# Designing a minibinder against an SbsA Ig-like domain

The target is an SbsA Ig-like domain-containing protein from a marine metagenome.

Target sequence: MKFLKTSVLALAAVFAMGNLASAETVTFTGIAYGTTLTSEQTVLPDGNILVISTNHSIWVQDGLPEGFPSNVSANCQNSGLRSPEFANLGTTWTCTATDIDGDGFINTGGDANPDWSGCFFKTVAGWGKYAGVTVSGKCAFGGNISADGTDWSLTWTGEITTP

Starting binder: MKEAMESFLRFLETVERENPGMSEEDREELESIMEELEDMIERDGEPEVKEELRRLLERIERFKVKFPQHDVAFNLNAEKARKAIA

Here is the predicted structure of the unmutated complex.
Amino acid sequence: MKFLKTSVLALAAVFAMGNLASAETVTFTGIAYGTTLTSEQTVLPDGNILVISTNHSIWVQDGLPEGFPSNVSANCQNSGLRSPEFANLGTTWTCTATDIDGDGFINTGGDANPDWSGCFFKTVAGWGKYAGVTVSGKCAFGGNISADGTDWSLTWTGEITTP
Amino acid sequence: MKEAMESFLRFLETVERENPGMSEEDREELESIMEELEDMIERDGEPEVKEELRRLLERIERFKVKFPQHDVAFNLNAEKARKAIA
């Protein structure tokens, strides 16, 4: 009769362990150190400024689930509209990021607020370790590193959910 | 003219916000320019303001080289101000 109680406890432990392994949401943080590669600013007939740019960045992250490298290499494409006062009229980007194993993901993000207070991102695709992983979060411009603004930083806080 | 100066001031506020890592010297110059614009906006319509703005635009032309990422917007705002002086 003692083995029957042990079998029930073992079954419950298996379910509990399975649930802990199946899905996990954790909070993480990061910083990107980025370099602008191209930047084209075009004055439109209404006086607004179309900004089309590309960049490369290294992401340094903390608090990711076990097995996820802290560092990834990313390339981003940005499109935005600015007023003559350079206020944000709407900006979007798409980034492709890869780790040392060649696994990676695609993020999108943007900011619709004139004062840049609405920076956000989310994952829209992933492969390898990142397949089925969902990420979303909020970001902030960390400041210029170089005098001409070519080198900069971006910080973020996000949530990552593993399948 | 007041509208052009106000637009330029809002642009310079954006430059300050987007470049938090600028040097102390550059921050002091930027804030000094913004203070002069604020004073001129308050004194809009006074006979001296046009020539003061013309001199400030020359100062801004030298300063803007520190922020090549904003060159297009600097030029747009400077052109608006020059048209308002004319």

All structures and binding outcomes here are computed predictions, untested by experiment.

## Ser7 to Arg, Glu18 to Val, Val72 to Leu, Leu76 to Tyr

Problem: In the starting design, the first parent, Ser7 hydrogen-bonds to target Glu85 and Glu18 forms a salt bridge with target Arg82. Binder Val72 and Leu76 flank target Ile49. What do these mutations do?

Solution: Predicted binding is much weaker, with no reliable pose. Losing the salt bridge may contribute, but no mutation is isolated.

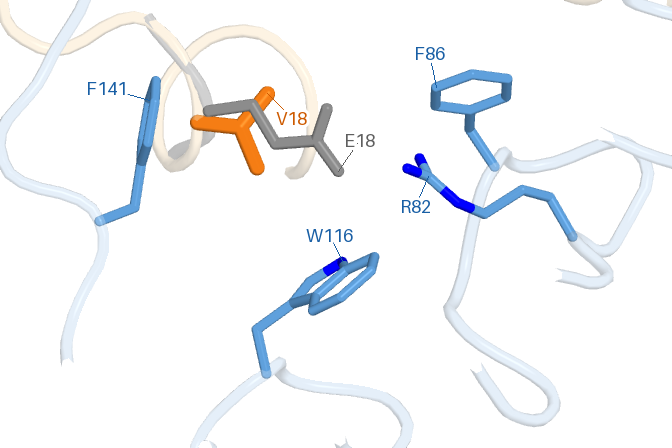
Glu18 to Val overlaid on the parent's pose (old side chain gray, new orange), with target Arg82, Phe86, Trp116 and Phe141 in blue. The close-ups each come from a single predicted structure, whose polar contacts are dashed; the text counts only contacts that most of the models share.

## Ser7 to Arg, Thr14 to Leu, Asn19 to Thr, Pro20 to Lys

Problem: Binder Ser7 and Thr14 hydrogen-bond to target Glu85, Asn19 bonds to target Asn144, and Pro20 rests on target Gly143. How does this mutant fare?

Solution: Predicted affinity falls sharply, and the binder cannot be placed confidently. Disrupted hydrogen bonds are one possible cause.

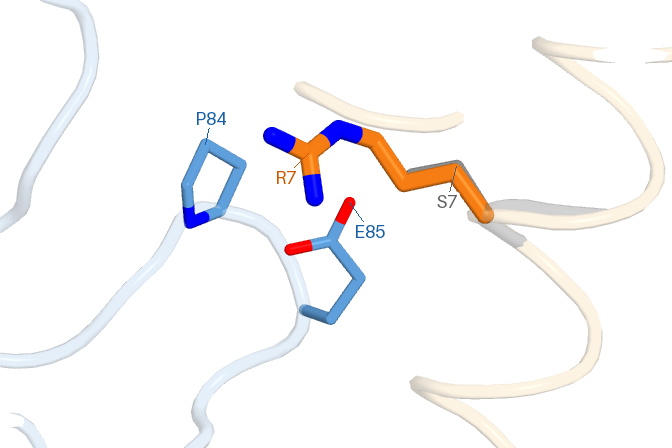
Ser7 to Arg overlaid on the parent's pose, beside target Pro84 and Glu85.

## Phe11 to Ala, Glu18 to Gln, Gln69 to Ala, Ile85 to Leu

Problem: Binder Phe11 touches target Glu85 and Phe86, Glu18 pairs with target Arg82, and Gln69 meets target Gln41, Asp148 and Gly149. Binder Ile85 has no steady contact. What follows?

Solution: The mutant is expected to be a weaker binder. Its pose is uncertain, so lost packing and charge are only tentative explanations.

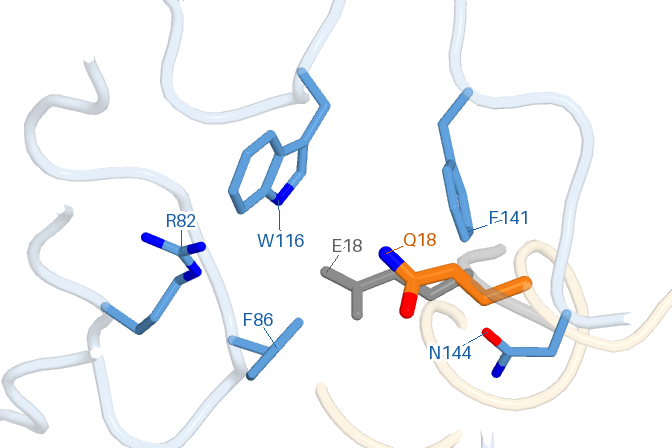
Glu18 to Gln, with target Arg82, Trp116 and Asn144.

## His70 to Tyr

Problem: His70, in the binder loop before helix 4, leans on target Phe86. What does tyrosine do here?

Solution: The modelled interaction gets much stronger, and this mutant becomes the parent. Tyr70 keeps the packing and hydrogen-bonds to target Asn144, while binder Gln69 gains a bond to the backbone of target Ala147. The larger ring and its hydroxyl probably help span neighboring target loops.

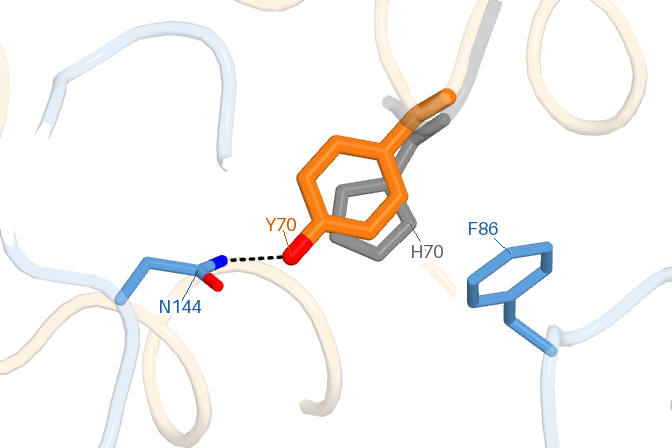
His70 to Tyr, with target Phe86 and Asn144.

## Leu76 to Arg

Problem: Leu76, on binder helix 4, covers target Val43, Ile49 and Pro84. How does arginine compare?

Solution: Predicted binding is weaker. Of those partners, Arg76 keeps only Val43. This nonpolar patch likely suits a branched hydrocarbon better than a long, charged side chain.

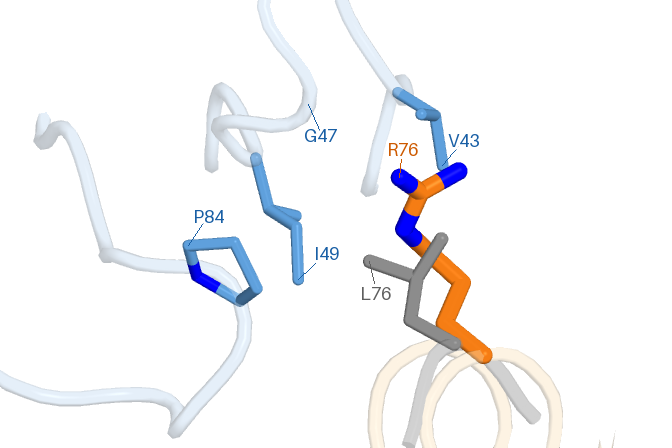
Leu76 to Arg, with target Val43, Ile49 and Pro84.

## Gln69 to Ser

Problem: Binder loop residue Gln69 hydrogen-bonds to target Gln41 and Ala147 and lies against target Asp148 and Gly149. What happens with a shorter polar residue?

Solution: Predicted affinity falls. Ser69 keeps its backbone bond to Gln41 and bonds to the Asp148 backbone, but loses the Ala147 bond and the packing. Glutamine's reach seems to matter.

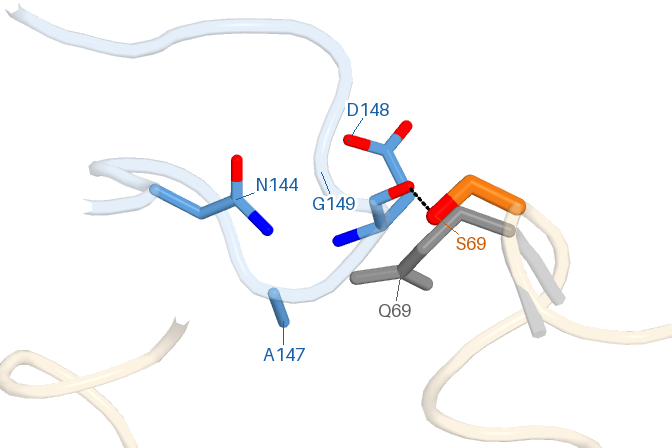
Gln69 to Ser, with target Ala147, Asp148 and Gly149.

## Glu18 to Arg

Problem: Glu18, ending binder helix 1, pairs with target Arg82, touches target Phe141 and shares a backbone hydrogen bond with target Asn144. What does reversing its charge do?

Solution: The mutation is expected to hurt badly, and no dependable pose emerges. It probably replaces attraction to Arg82 with repulsion.

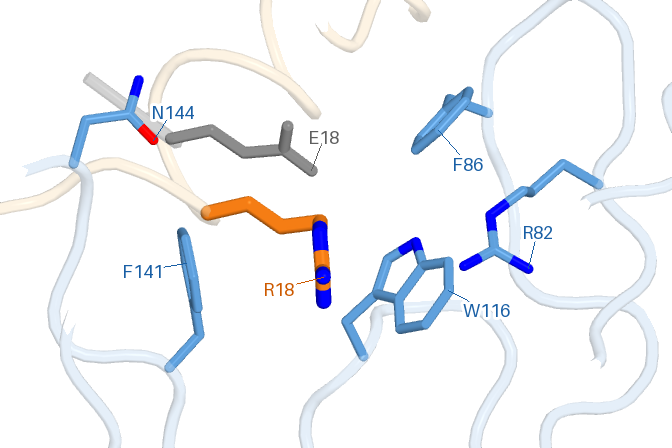
Glu18 to Arg, with target Arg82, Phe141 and Asn144.

## Glu18 to Ile, Asn19 to Ser, Tyr70 to His, Leu76 to Tyr

Problem: Binder Glu18, Asn19 and Tyr70 all hydrogen-bond to target Asn144, while Leu76 covers the nonpolar patch. What comes of replacing them together?

Solution: The modelled interaction gets far weaker, leaving the pose unresolved. Giving up the Arg82 salt bridge and the favorable tyrosine could both contribute.

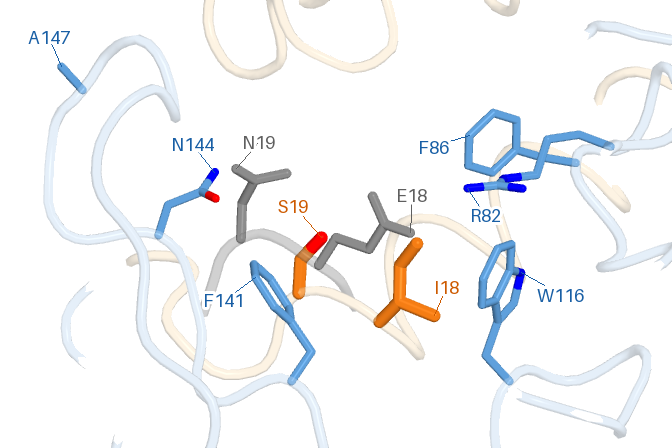
Glu18 to Ile and Asn19 to Ser, with target Arg82, Phe141 and Asn144.

## Phe11 to Ala, Thr14 to Asn, Pro20 to Ile, Ala73 to Gly

Problem: Binder Phe11, Thr14 and Ala73 surround target Phe86, and Pro20 meets target Gly143. How does this combination fare?

Solution: Predicted binding is much weaker. Ala11 and Asn14 retain their predecessors' contacts and binder Val15 reaches Phe86, but Ile20 and Gly73 only graze the target. Binder Glu18 loses target Phe141, and Gln69 loses target Ala147 and Gly149, suggesting a generally looser fit.

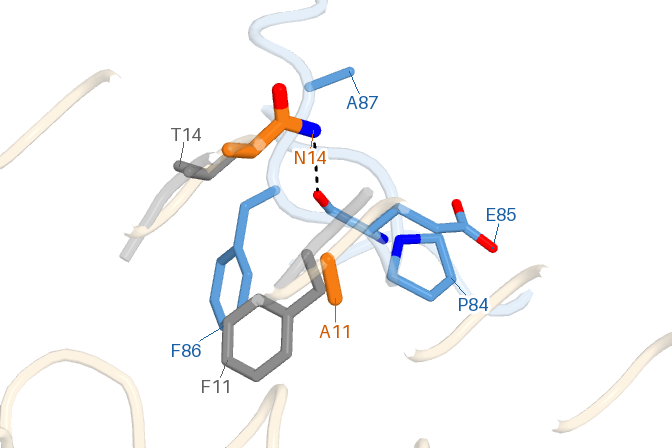
Phe11 to Ala and Thr14 to Asn, with target Glu85, Phe86 and Ala87.

## Gln69 to Gly

Problem: Binder Gln69 bonds to target Gln41 and lies along the target loop from Ala147 to Gly149. What if its side chain goes?

Solution: The mutation is expected to hurt. Gly69 retains only its backbone bond to Gln41. As with serine, lost contact with the loop is the likely reason, perhaps compounded by glycine's flexibility.

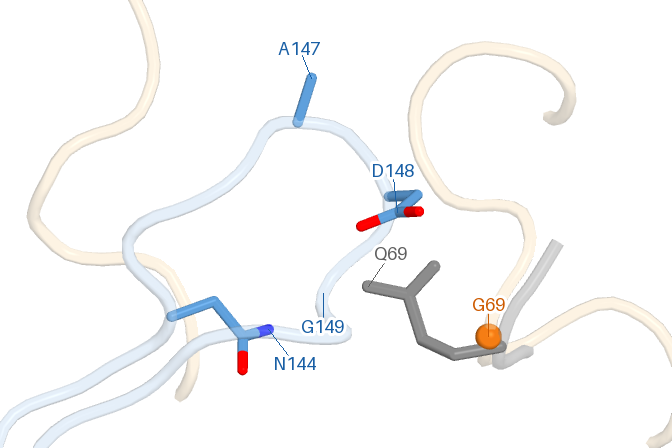
Gln69 to Gly, with target Ala147, Asp148 and Gly149.

## Phe11 to His, Glu18 to Tyr, Pro68 to Glu, Tyr70 to Lys

Problem: Binder Phe11 and Tyr70 touch target Phe86, Glu18 pairs with target Arg82, and Pro68 rests on target Asp148. What is the combined effect?

Solution: Predicted affinity falls steeply, with no trustworthy placement. The missing salt bridge, altered packing around Phe86 and an acid near Asp148 are all possible causes.

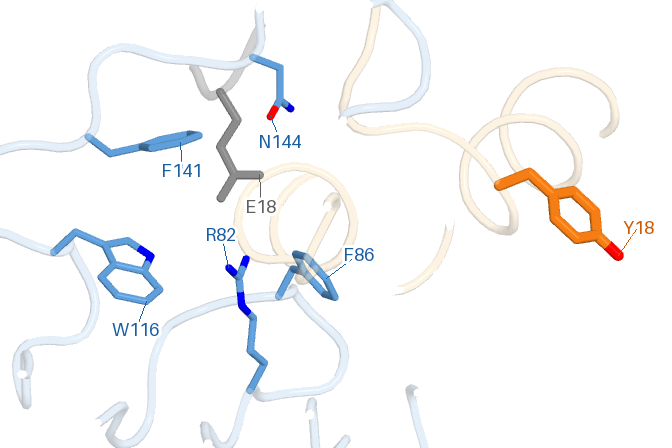
Glu18 to Tyr overlaid on the parent's pose, with target Arg82, Trp116 and Phe141.

## Ala73 to Leu

Problem: Ala73, on binder helix 4, sits against target Phe86. What does a larger nonpolar side chain do?

Solution: This mutant is expected to be a much weaker binder and has no reliable pose. The space beside Phe86 is probably too tight for leucine.

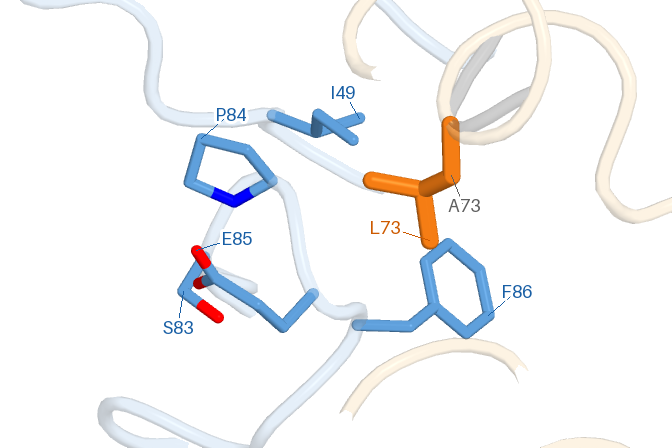
Ala73 to Leu overlaid on the parent's pose, with target Ile49, Pro84 and Phe86.

## Phe11 to Leu

Problem: Phe11, on binder helix 1, contacts target Glu85 and Phe86. How does leucine compare with the ring?

Solution: Predicted affinity rises, making this mutant the parent. Leu11 touches only Glu85, while binder Glu18 gains a hydrogen bond to target Trp116. A smaller hydrophobic residue may let the helix settle more favorably.

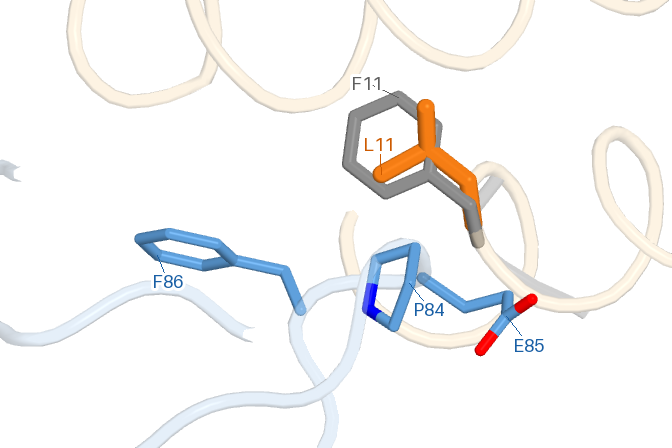
Phe11 to Leu, with target Pro84, Glu85 and Phe86.

## Arg10 to His, Thr14 to His, Val72 to Lys, Ala73 to Leu

Problem: Binder Arg10 forms a salt bridge with target Glu85, Thr14 and Ala73 touch target Phe86, and Val72 meets target Gln41 and Ile49. What results?

Solution: Predicted binding is far weaker, and the pose is uncertain. Leu73 was damaging alone and may suffice to explain this, though losing the salt bridge could add to it.

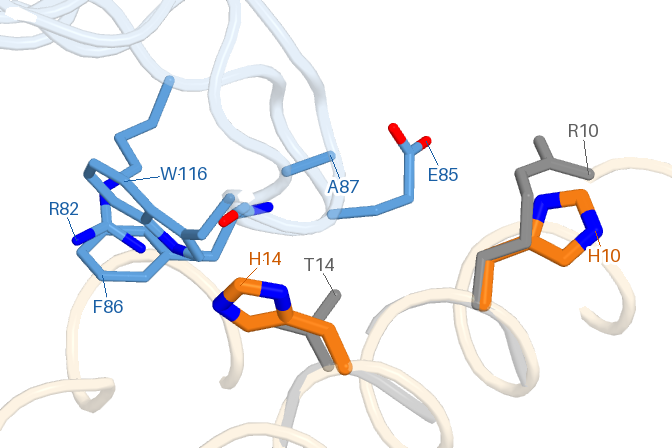
Thr14 to His and Arg10 to His overlaid on the parent's pose, with target Glu85, Phe86 and Ala87.

## Thr14 to Val, Glu24 to Pro, Ile33 to Leu, Glu61 to Asp

Problem: Binder Thr14 hydrogen-bonds to the backbone of target Glu85 and touches target Phe86. The other positions, on helices 2 and 3, make no steady target contact. How does the mutant fare?

Solution: The modelled interaction gets stronger, and all four mutations pass into the parent. Val14 gives up the hydrogen bond but nestles against target Phe86 and Ala87, and the backbone of binder Glu18 gains a bond to target Asn144. The other new residues still lack steady contacts. Better nonpolar packing is plausible, but valine's share cannot be separated from effects on the fold.

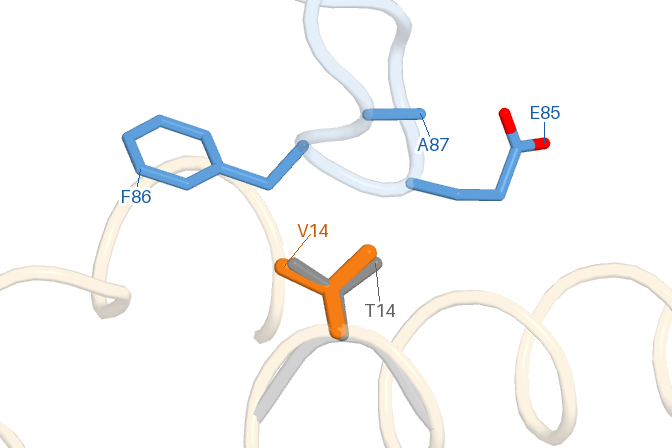
Thr14 to Val, with target Glu85, Phe86 and Ala87.

## Leu11 to Asp

Problem: Binder Leu11 lies against target Glu85. What does aspartate do there?

Solution: Predicted affinity falls sharply. Asp11 still touches Glu85, but binder Val14 loses target Ala87, and binder Asn77 loses its hydrogen bond to the backbone of target Pro84. Repulsion between the acids likely disturbs the fit along this loop.

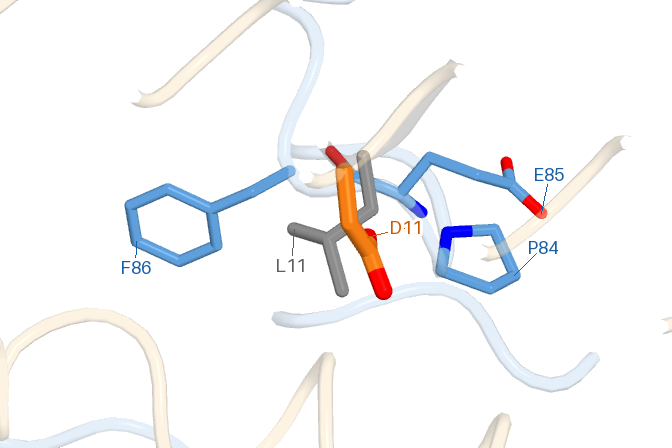
Leu11 to Asp, with target Pro84, Glu85 and Phe86.

## Asn75 to Lys

Problem: Asn75, on binder helix 4, has no steady target partner. What does a positive charge do here?

Solution: Predicted binding is essentially unchanged, and the parent stays. Lys75 also finds no lasting contact, probably because it faces solvent.

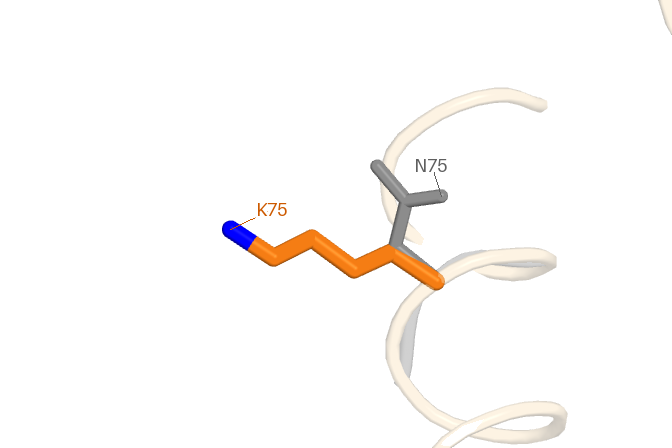
Asn75 to Lys, with no target residue near enough to draw.

## What the target wants from a binder

The best design carries Phe11 to Leu, Thr14 to Val, Glu24 to Pro, Ile33 to Leu, Glu61 to Asp and His70 to Tyr. Its interface is confidently modelled, and its predicted binding is much stronger than the starting design's.

Final binder: MKEAMESFLRLLEVVERENPGMSPEDREELESLMEELEDMIERDGEPEVKEELRRLLERIDRFKVKFPQYDVAFNLNAEKARKAIA

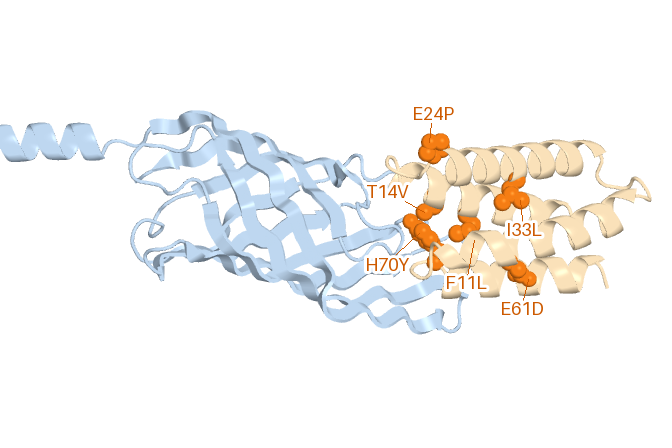
The final complex, with the target pale blue, the binder pale orange and side chains that differ from the start as orange spheres.

The predictions favor a close fit around the target loop from Pro84 to Ala87. Binder Ser7 and Arg10 offer polar partners to target Glu85, with nonpolar Leu11 alongside, while Val14, Tyr70 and a small Ala73 surround target Phe86. Tyrosine at position 70 gives the largest predicted gain, although its bond to target Asn144 is absent from the final model.

Around this center, they favor an acid at binder position 18 for target Arg82, glutamine's polar reach at 69 for target Ala147 and Asp148, and leucine at 76 for the nonpolar patch. They disfavor an acid at 11, a positive charge at 18 or 76, a shortened side chain at 69 and bulk at 73.